A lysine stood out in this target site, its charged tip exposed at the edge of a largely hydrophobic patch formed by helices and short strands. The target was a Replication protein A C-terminal domain-containing protein from Campylobacterota, and the binder a helical miniprotein of 63 residues. Every structure and outcome here came from prediction, not measurement.

Target sequence: MKSSLKNKRNNSAAKSTARKPLSKDKQIDLTPKNEVKEMFINWFKKNNNIGQIMTKQDVVQNILTKLNAKQDDALEEAMNELKKDGLFEIKEDGVTLVLTKIC

Starting binder: PTTAKKRKIIRLLKKVTRIFRRLKLGGAAGPAAEAAIEQEVEAEVKKEEKALEAQIEQEEEEQ

Modelled complex:
Amino acid sequence: MKSSLKNKRNNSAAKSTARKPLSKDKQIDLTPKNEVKEMFINWFKKNNNIGQIMTKQDVVQNILTKLNAKQDDALEEAMNELKKDGLFEIKEDGVTLVLTKIC
Amino acid sequence: PTTAKKRKIIRLLKKVTRIFRRLKLGGAAGPAAEAAIEQEVEAEVKKEEKALEAQIEQEEEEQ
């Protein structure tokens, strides 16, 4: 058998391409961050009005006291993403969040 | 138990204060600004800690 694969018209390919993806690459563990984001959103949903405030004390008492270690590590990123998404802004006093988008 | 809870709250206040200041600046702060933020956070939390310590001392007298 001399040129078995030079004929590009021949499609009989008995190749067992057993490609088994044992697993997708590990998903990036965004779960703690997303959980923290949901906690803030749920808190604001109680009085879902633009201009609703959440003080530093409110954040501590209602959010931070309830976080596990993984969520605590993700807290700053979660808040940064919510601010970037336009959910809240920080007032000029530097100690109060203000809802800026209905959630 | 109550004193330990209040000390945890002080630690969490320090963390939140730091986060609020960093987010307000938008993350464009350099190393010198980060040091200034840390000084302001420590000063603000120290005032809040002093008030909370007075409450802890009063509660110990009641026990």
């Amino acid at each position: 058998m001399k040129s078995s694969l030079k004929n590009k018209r021949n499609n009989s390919a008995a190749k067992s391409t057993a490609r088994k993806p044992l697993s997708k690459d590990k998903q990036i563990d965004l779960t703690p961050k997303n959980e923290v984001k949901e906690m803030f959103i749920n808190w604001f949903k109680k009085n879902n009005n633009i201009g609703q405030i959440m003080t530093k004390q409110d954040v501590v008492q209602n959010i931070l006291t309830k976080l596990n270690a993984k969520q605590d590590d993700a807290l700053e990123e979660a808040m940064n993403e919510l601010k970037k998404d336009g959910l809240f802004e920080i007032k000029e006093d530097g100690v109060t969040l203000v809802l800026t988008k209905i959630c | 138990p109550t004193t330990a809870k209040k000390r945890k709250i002080i630690r969490l206040l320090k963390k939140v204060t730091r986060i609020f200041r960093r987010l307000k600046l938008g993350g464009a702060a350099g190393p010198a600004a980060e040091a200034a933020i840390e000084q302001e956070v420590e000063a603000e939390v120290k005032k809040e800690e002093k008030a909370l310590e007075a409450q802890i001392e009063q509660e110990e007298e009641e026990q």

The binder's first helix laid Leu12, Leu13, Val16, Ile19, Phe20 and Leu23 along the patch, while its second reached the lysine, target Lys56, with Glu44 and Glu48. Each mutant was built on and compared with the best design so far, the template.

Under p.Leu23Gln, predicted binding was essentially unaffected. Leucine had rested against target Met79, Asn80 and Ile90, and glutamine kept only Ile90, suggesting that the other contacts contributed little. The template stayed.

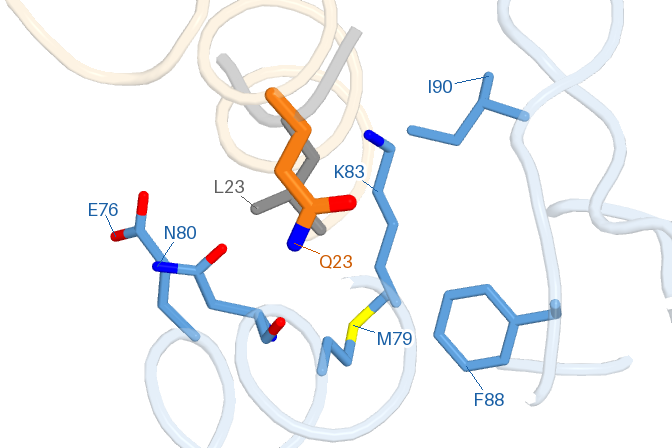
The p.Leu23Gln site, old side chain gray and new orange, with target Met79, Asn80 and Ile90 in blue. Here and below, any dashes link polar atoms that lie close in one sampled model; only those that persist from model to model count as bonds in the text.

The mutation p.Arg21Lys yielded a binder predicted to grip more firmly, and it became the template. Neither side chain touched the target steadily from this first-helix position, and binder Val16 lost target Leu64, so the contacts did not explain the gain.

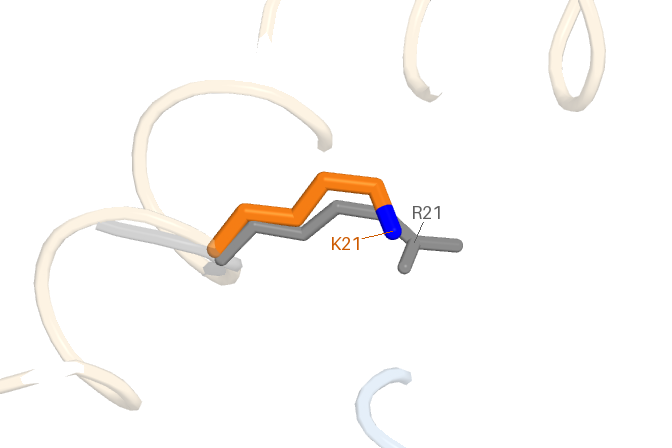
The p.Arg21Lys site, with no target residue near enough to draw.

Together, p.Ile19Arg and p.Glu44Thr greatly weakened modelled binding and were dropped. Ile19 had nestled against target Leu75, Glu76 and Met79, and Glu44 had paired with target Lys56. The mutant could not be placed reliably, and this pair alone could not assign the blame.

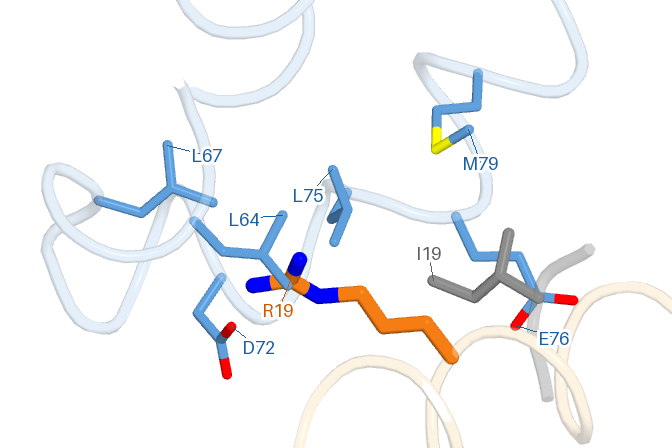
The p.Ile19Arg site, overlaid on the template pose, with target Leu75, Glu76 and Met79.

The mutant with p.Leu23His and p.Lys24Gln was expected to be less able to bind, and was set aside. His23 traded target Met79 and Asn80 for Lys83, while Gln24 left target Ile90 to touch Gly94 and hydrogen-bond to the Glu92 backbone. The new bond perhaps failed to repay the lost hydrophobic contact.

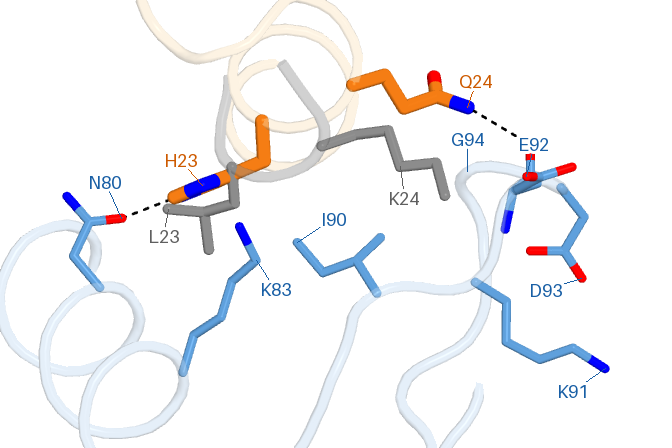
The p.Leu23His and p.Lys24Gln sites, with target Lys83, Ile90, Glu92 and Gly94.

With p.Val16Ile and p.Phe20His, the modelled binder gripped worse, and neither was kept. Ile16 retained target Val59 but exchanged Lys56 and Val60 for Met79. Phe20 had spanned target Lys56, Val59, Met79, Val95, Thr96 and Leu97; histidine held only Val95, with a backbone hydrogen bond, and Leu97. A smaller, polar ring probably filled this hollow poorly, though Ile16 may have contributed.

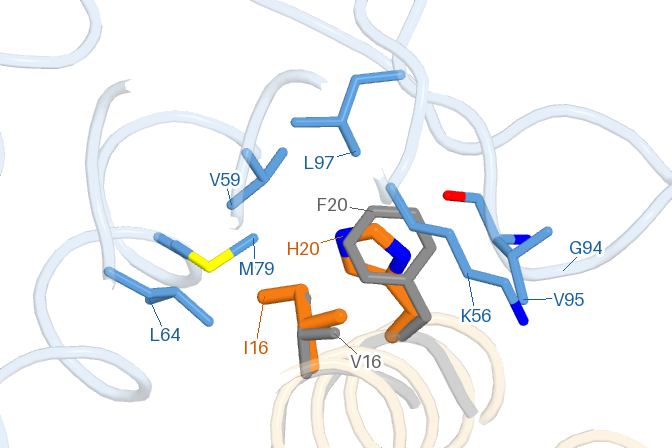
The p.Val16Ile and p.Phe20His sites, with target Val59, Met79, Val95 and Leu97.

Under p.Ile19Arg alone, predicted binding was far worse, again with no dependable placement, and the template stood. Arginine thus sufficed without any change at Glu44, presumably because its long, charged side chain could not replace isoleucine against target Leu75 and Met79.

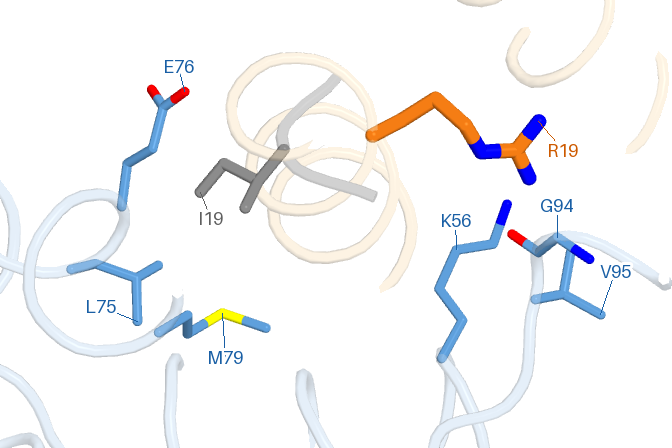
The p.Ile19Arg mutant, overlaid on the template pose, beside target Leu75, Glu76 and Met79.

Combining p.Lys15Glu and p.Leu23Phe yielded a binder computed to grip about as firmly, leaving the template unchanged. Lys15's salt bridge and backbone hydrogen bond to target Asp72 gave way to two neighbouring negative charges, while Phe23 kept leucine's partners and added target Lys83. A loss and a gain may have cancelled, or both may have been minor.

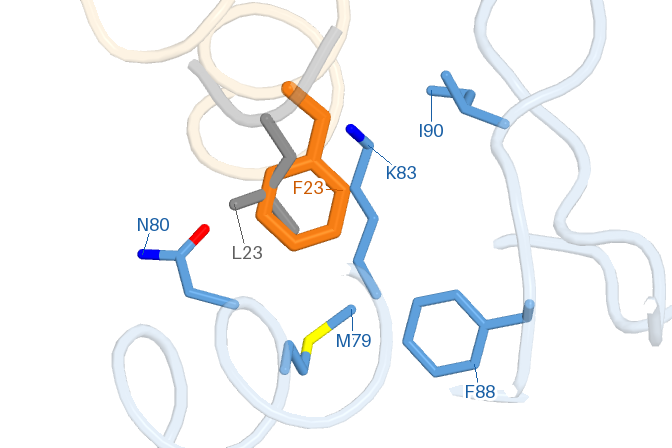
The p.Leu23Phe site, with target Met79, Asn80, Lys83 and Ile90.

Introducing p.Phe20Pro and p.Leu23Arg sharply weakened predicted binding, and both were discarded. No trustworthy complex emerged. Proline removed the ring that had bridged the target's helices and strand, and it tends to distort a helix, making it the likelier culprit, though the arginine was not tested separately.

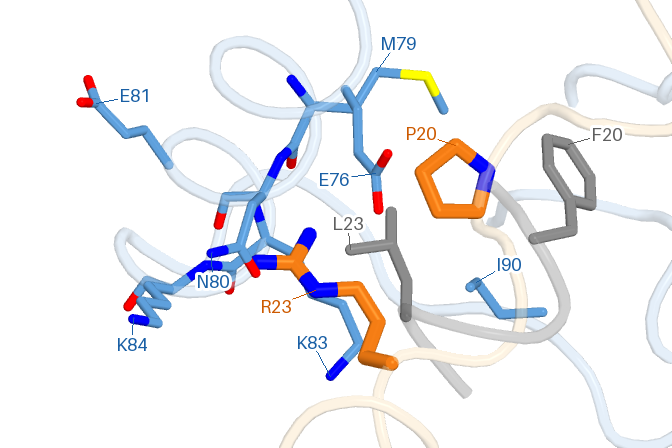
The p.Phe20Pro and p.Leu23Arg sites, overlaid on the template pose, with target Met79, Asn80, Lys83 and Ile90.

The mutant with p.Thr2Leu and p.Thr17Glu was predicted to be better able to bind, and became the template. Position 2 made no lasting contact either way. Glu17 turned threonine's hydrogen bond with target Lys56 into a salt bridge and also leaned on target Val95, while binder Glu44 gave up its own bridge to the lysine. The new charge pair was the plausible, though unproven, source of the gain.

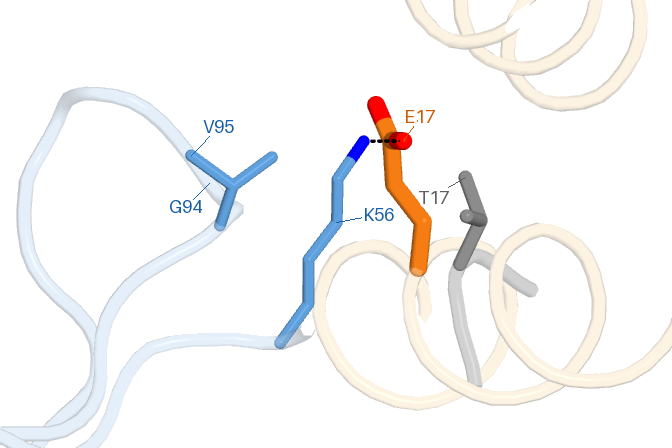
The p.Thr17Glu site, with target Lys56, Gly94 and Val95.

With p.Glu44Tyr, the binder gripped far worse in the prediction, so glutamate stayed. Glu44 had by then only grazed target Val95. Tyrosine pressed against target Lys56, and binder Glu48 lost its salt bridge there, while binder Glu17 lost Val95. The bulky, neutral ring apparently disturbed the acids around the lysine.

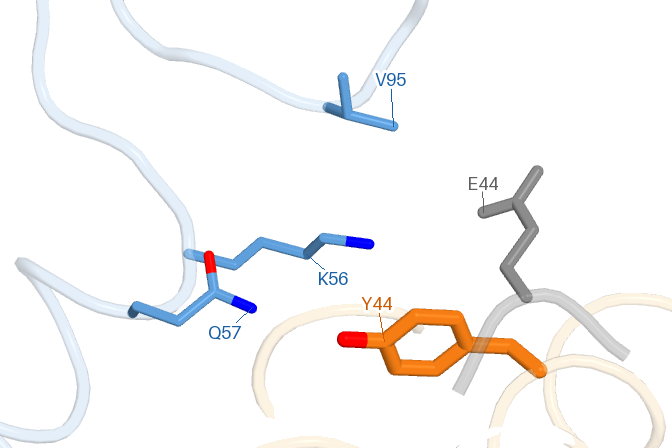
The p.Glu44Tyr site, with target Lys56, Gln57 and Val95.

Under p.Leu12Lys and p.Lys21Gln, computed binding was far worse, and neither was retained. Lys12 still lay on target Val60 and Leu64, but brought a charge to that hydrophobic surface, probably at a cost in desolvation. Gln21 lost only glancing contacts with target Asp93 and Gly94, though its share remained unknown.

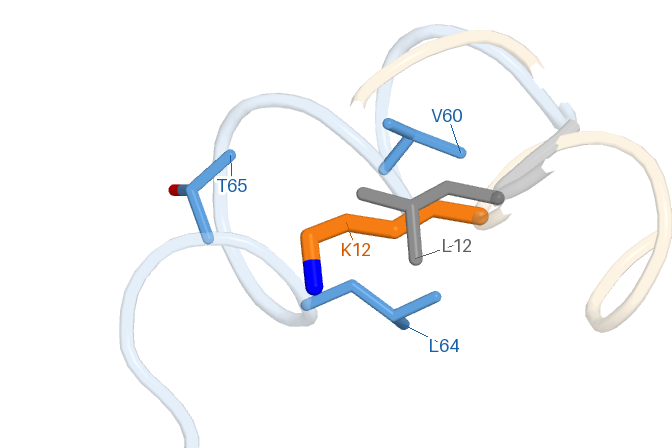
The p.Leu12Lys site, with target Val60, Leu64 and Thr65.

The mutations p.Lys15Ala and p.Glu17Gln weakened predicted binding and were dropped. Ala15 abandoned the salt bridge with target Asp72, and Gln17 reduced the one with target Lys56 to a hydrogen bond. Either lost charge pair could have mattered.

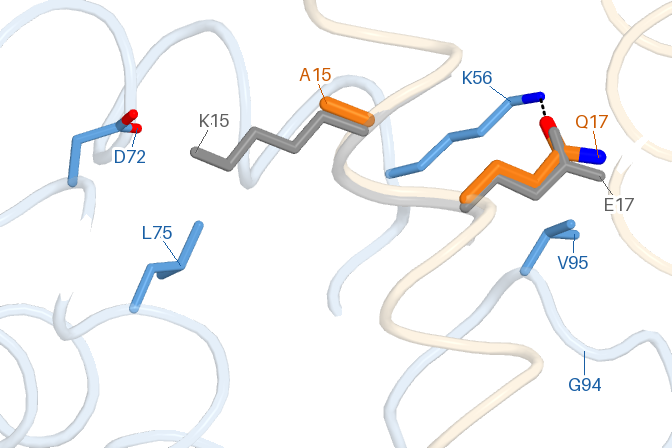
The p.Lys15Ala and p.Glu17Gln sites, with target Lys56, Asp72 and Val95.

The p.Glu48Met mutant was expected to be less able to bind, and the template stood. Glutamate had reached from the second helix to target Lys56, whereas methionine found no steady partner. This single mutation argued that the salt bridge was useful.

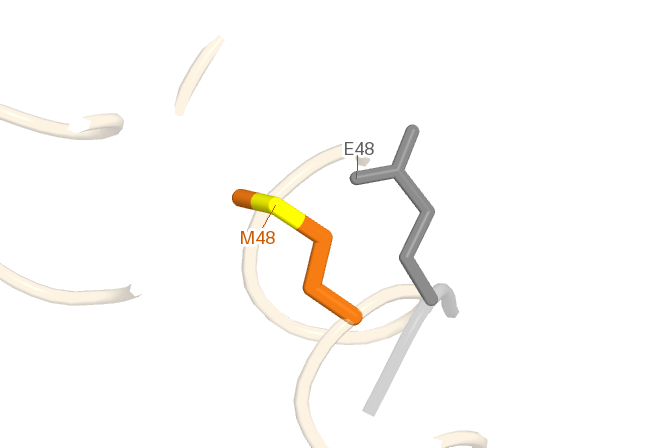
The p.Glu48Met site, with the old binder overlaid on the new pose and no target residue near enough to draw.

With p.Val16Ala and p.Glu48Asp, the modelled binder gripped better, and both entered the template. Valine had sat against target Lys56, Val59, Val60 and Leu64, a surface alanine merely brushed. The shorter Asp48 preserved the bridge to Lys56. Binder Leu12 gained target Thr65 and binder Lys21 settled on target Gly94, so smaller side chains may have let the helix seat better.

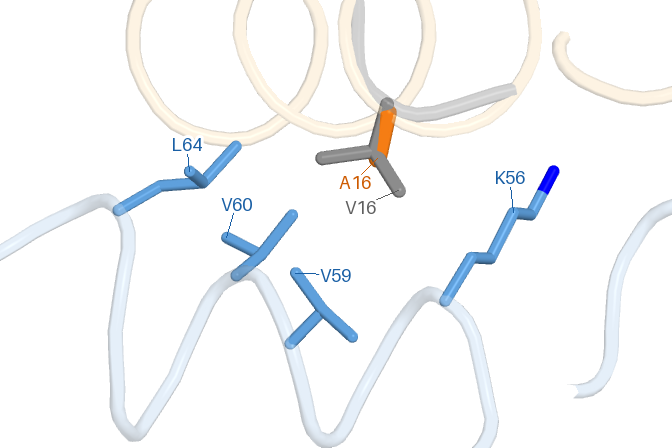
The p.Val16Ala site, with target Lys56, Val59, Val60 and Leu64.

Pairing p.Glu17Thr with p.Lys24Leu yielded a binder predicted to grip about as firmly, and it was not adopted. Thr17 fell back to a hydrogen bond with target Lys56, but binder Glu44 resumed its salt bridge there, possibly compensating. Leu24 covered target Ile90 and Glu92 as lysine had.

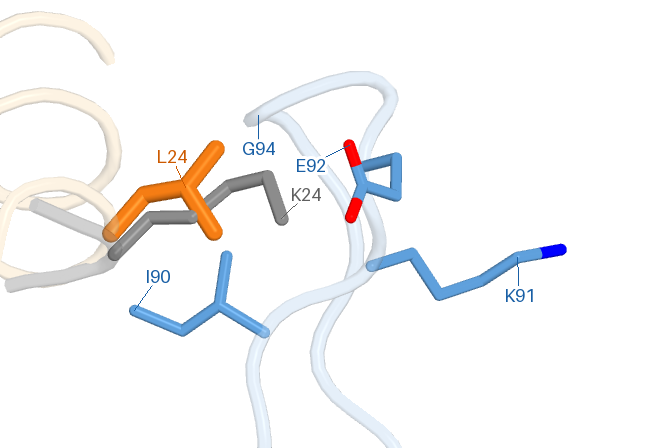
The p.Lys24Leu site, with target Ile90 and Glu92.

The mutations p.Lys8Tyr and p.Val45Thr strengthened predicted binding and were kept. On the first helix, Tyr8 just skimmed target Thr65, where lysine had made no steady contact. On the second, position 45 held no target residue before or after. These contacts hardly accounted for the improvement.

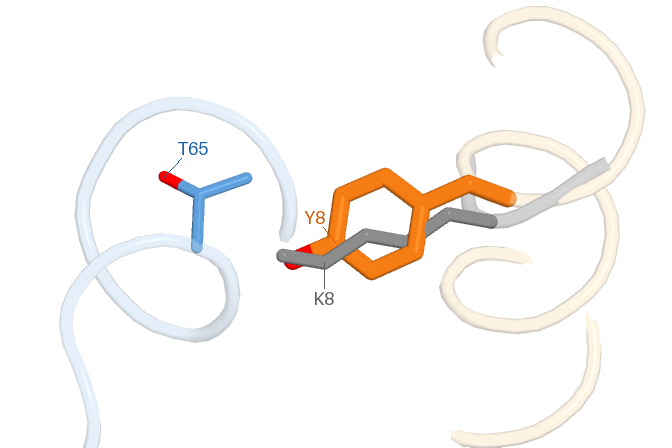
The p.Lys8Tyr site, with target Thr65.

That mutant was the best overall, with a confidently modelled interface and far better predicted binding than the start. It carried p.Thr2Leu, p.Lys8Tyr, p.Val16Ala, p.Thr17Glu, p.Arg21Lys, p.Val45Thr and p.Glu48Asp.

Final binder: PLTAKKRYIIRLLKKAERIFKRLKLGGAAGPAAEAAIEQEVEAETKKDEKALEAQIEQEEEEQ

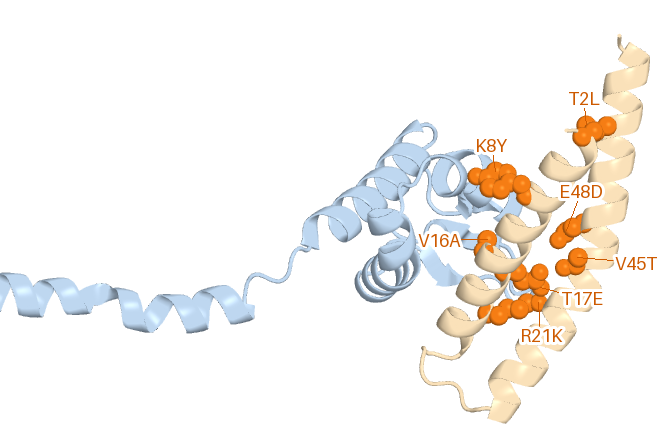
The final complex, target pale blue and binder pale orange, with side chains that differ from the start as orange spheres.

The predictions favored a hydrophobic stripe on the binder's first helix: Leu12 and Leu13 over target Val60, Ile19 against target Leu75 and Met79, and Phe20 reaching from Met79 to target Val95 and Leu97. They favored acids at binder positions 17 and 48 around target Lys56, and the best design kept Lys15 and Arg22 opposite target Asp72 and Glu76. Alanine suited binder position 16, at least alongside Asp48, and positions 23 and 24 tolerated some variety. The changes to avoid were arginine at 19, tyrosine at 44, loss of the acid at 48 and, on the evidence of paired mutations only, lysine at 12 and histidine or proline at 20.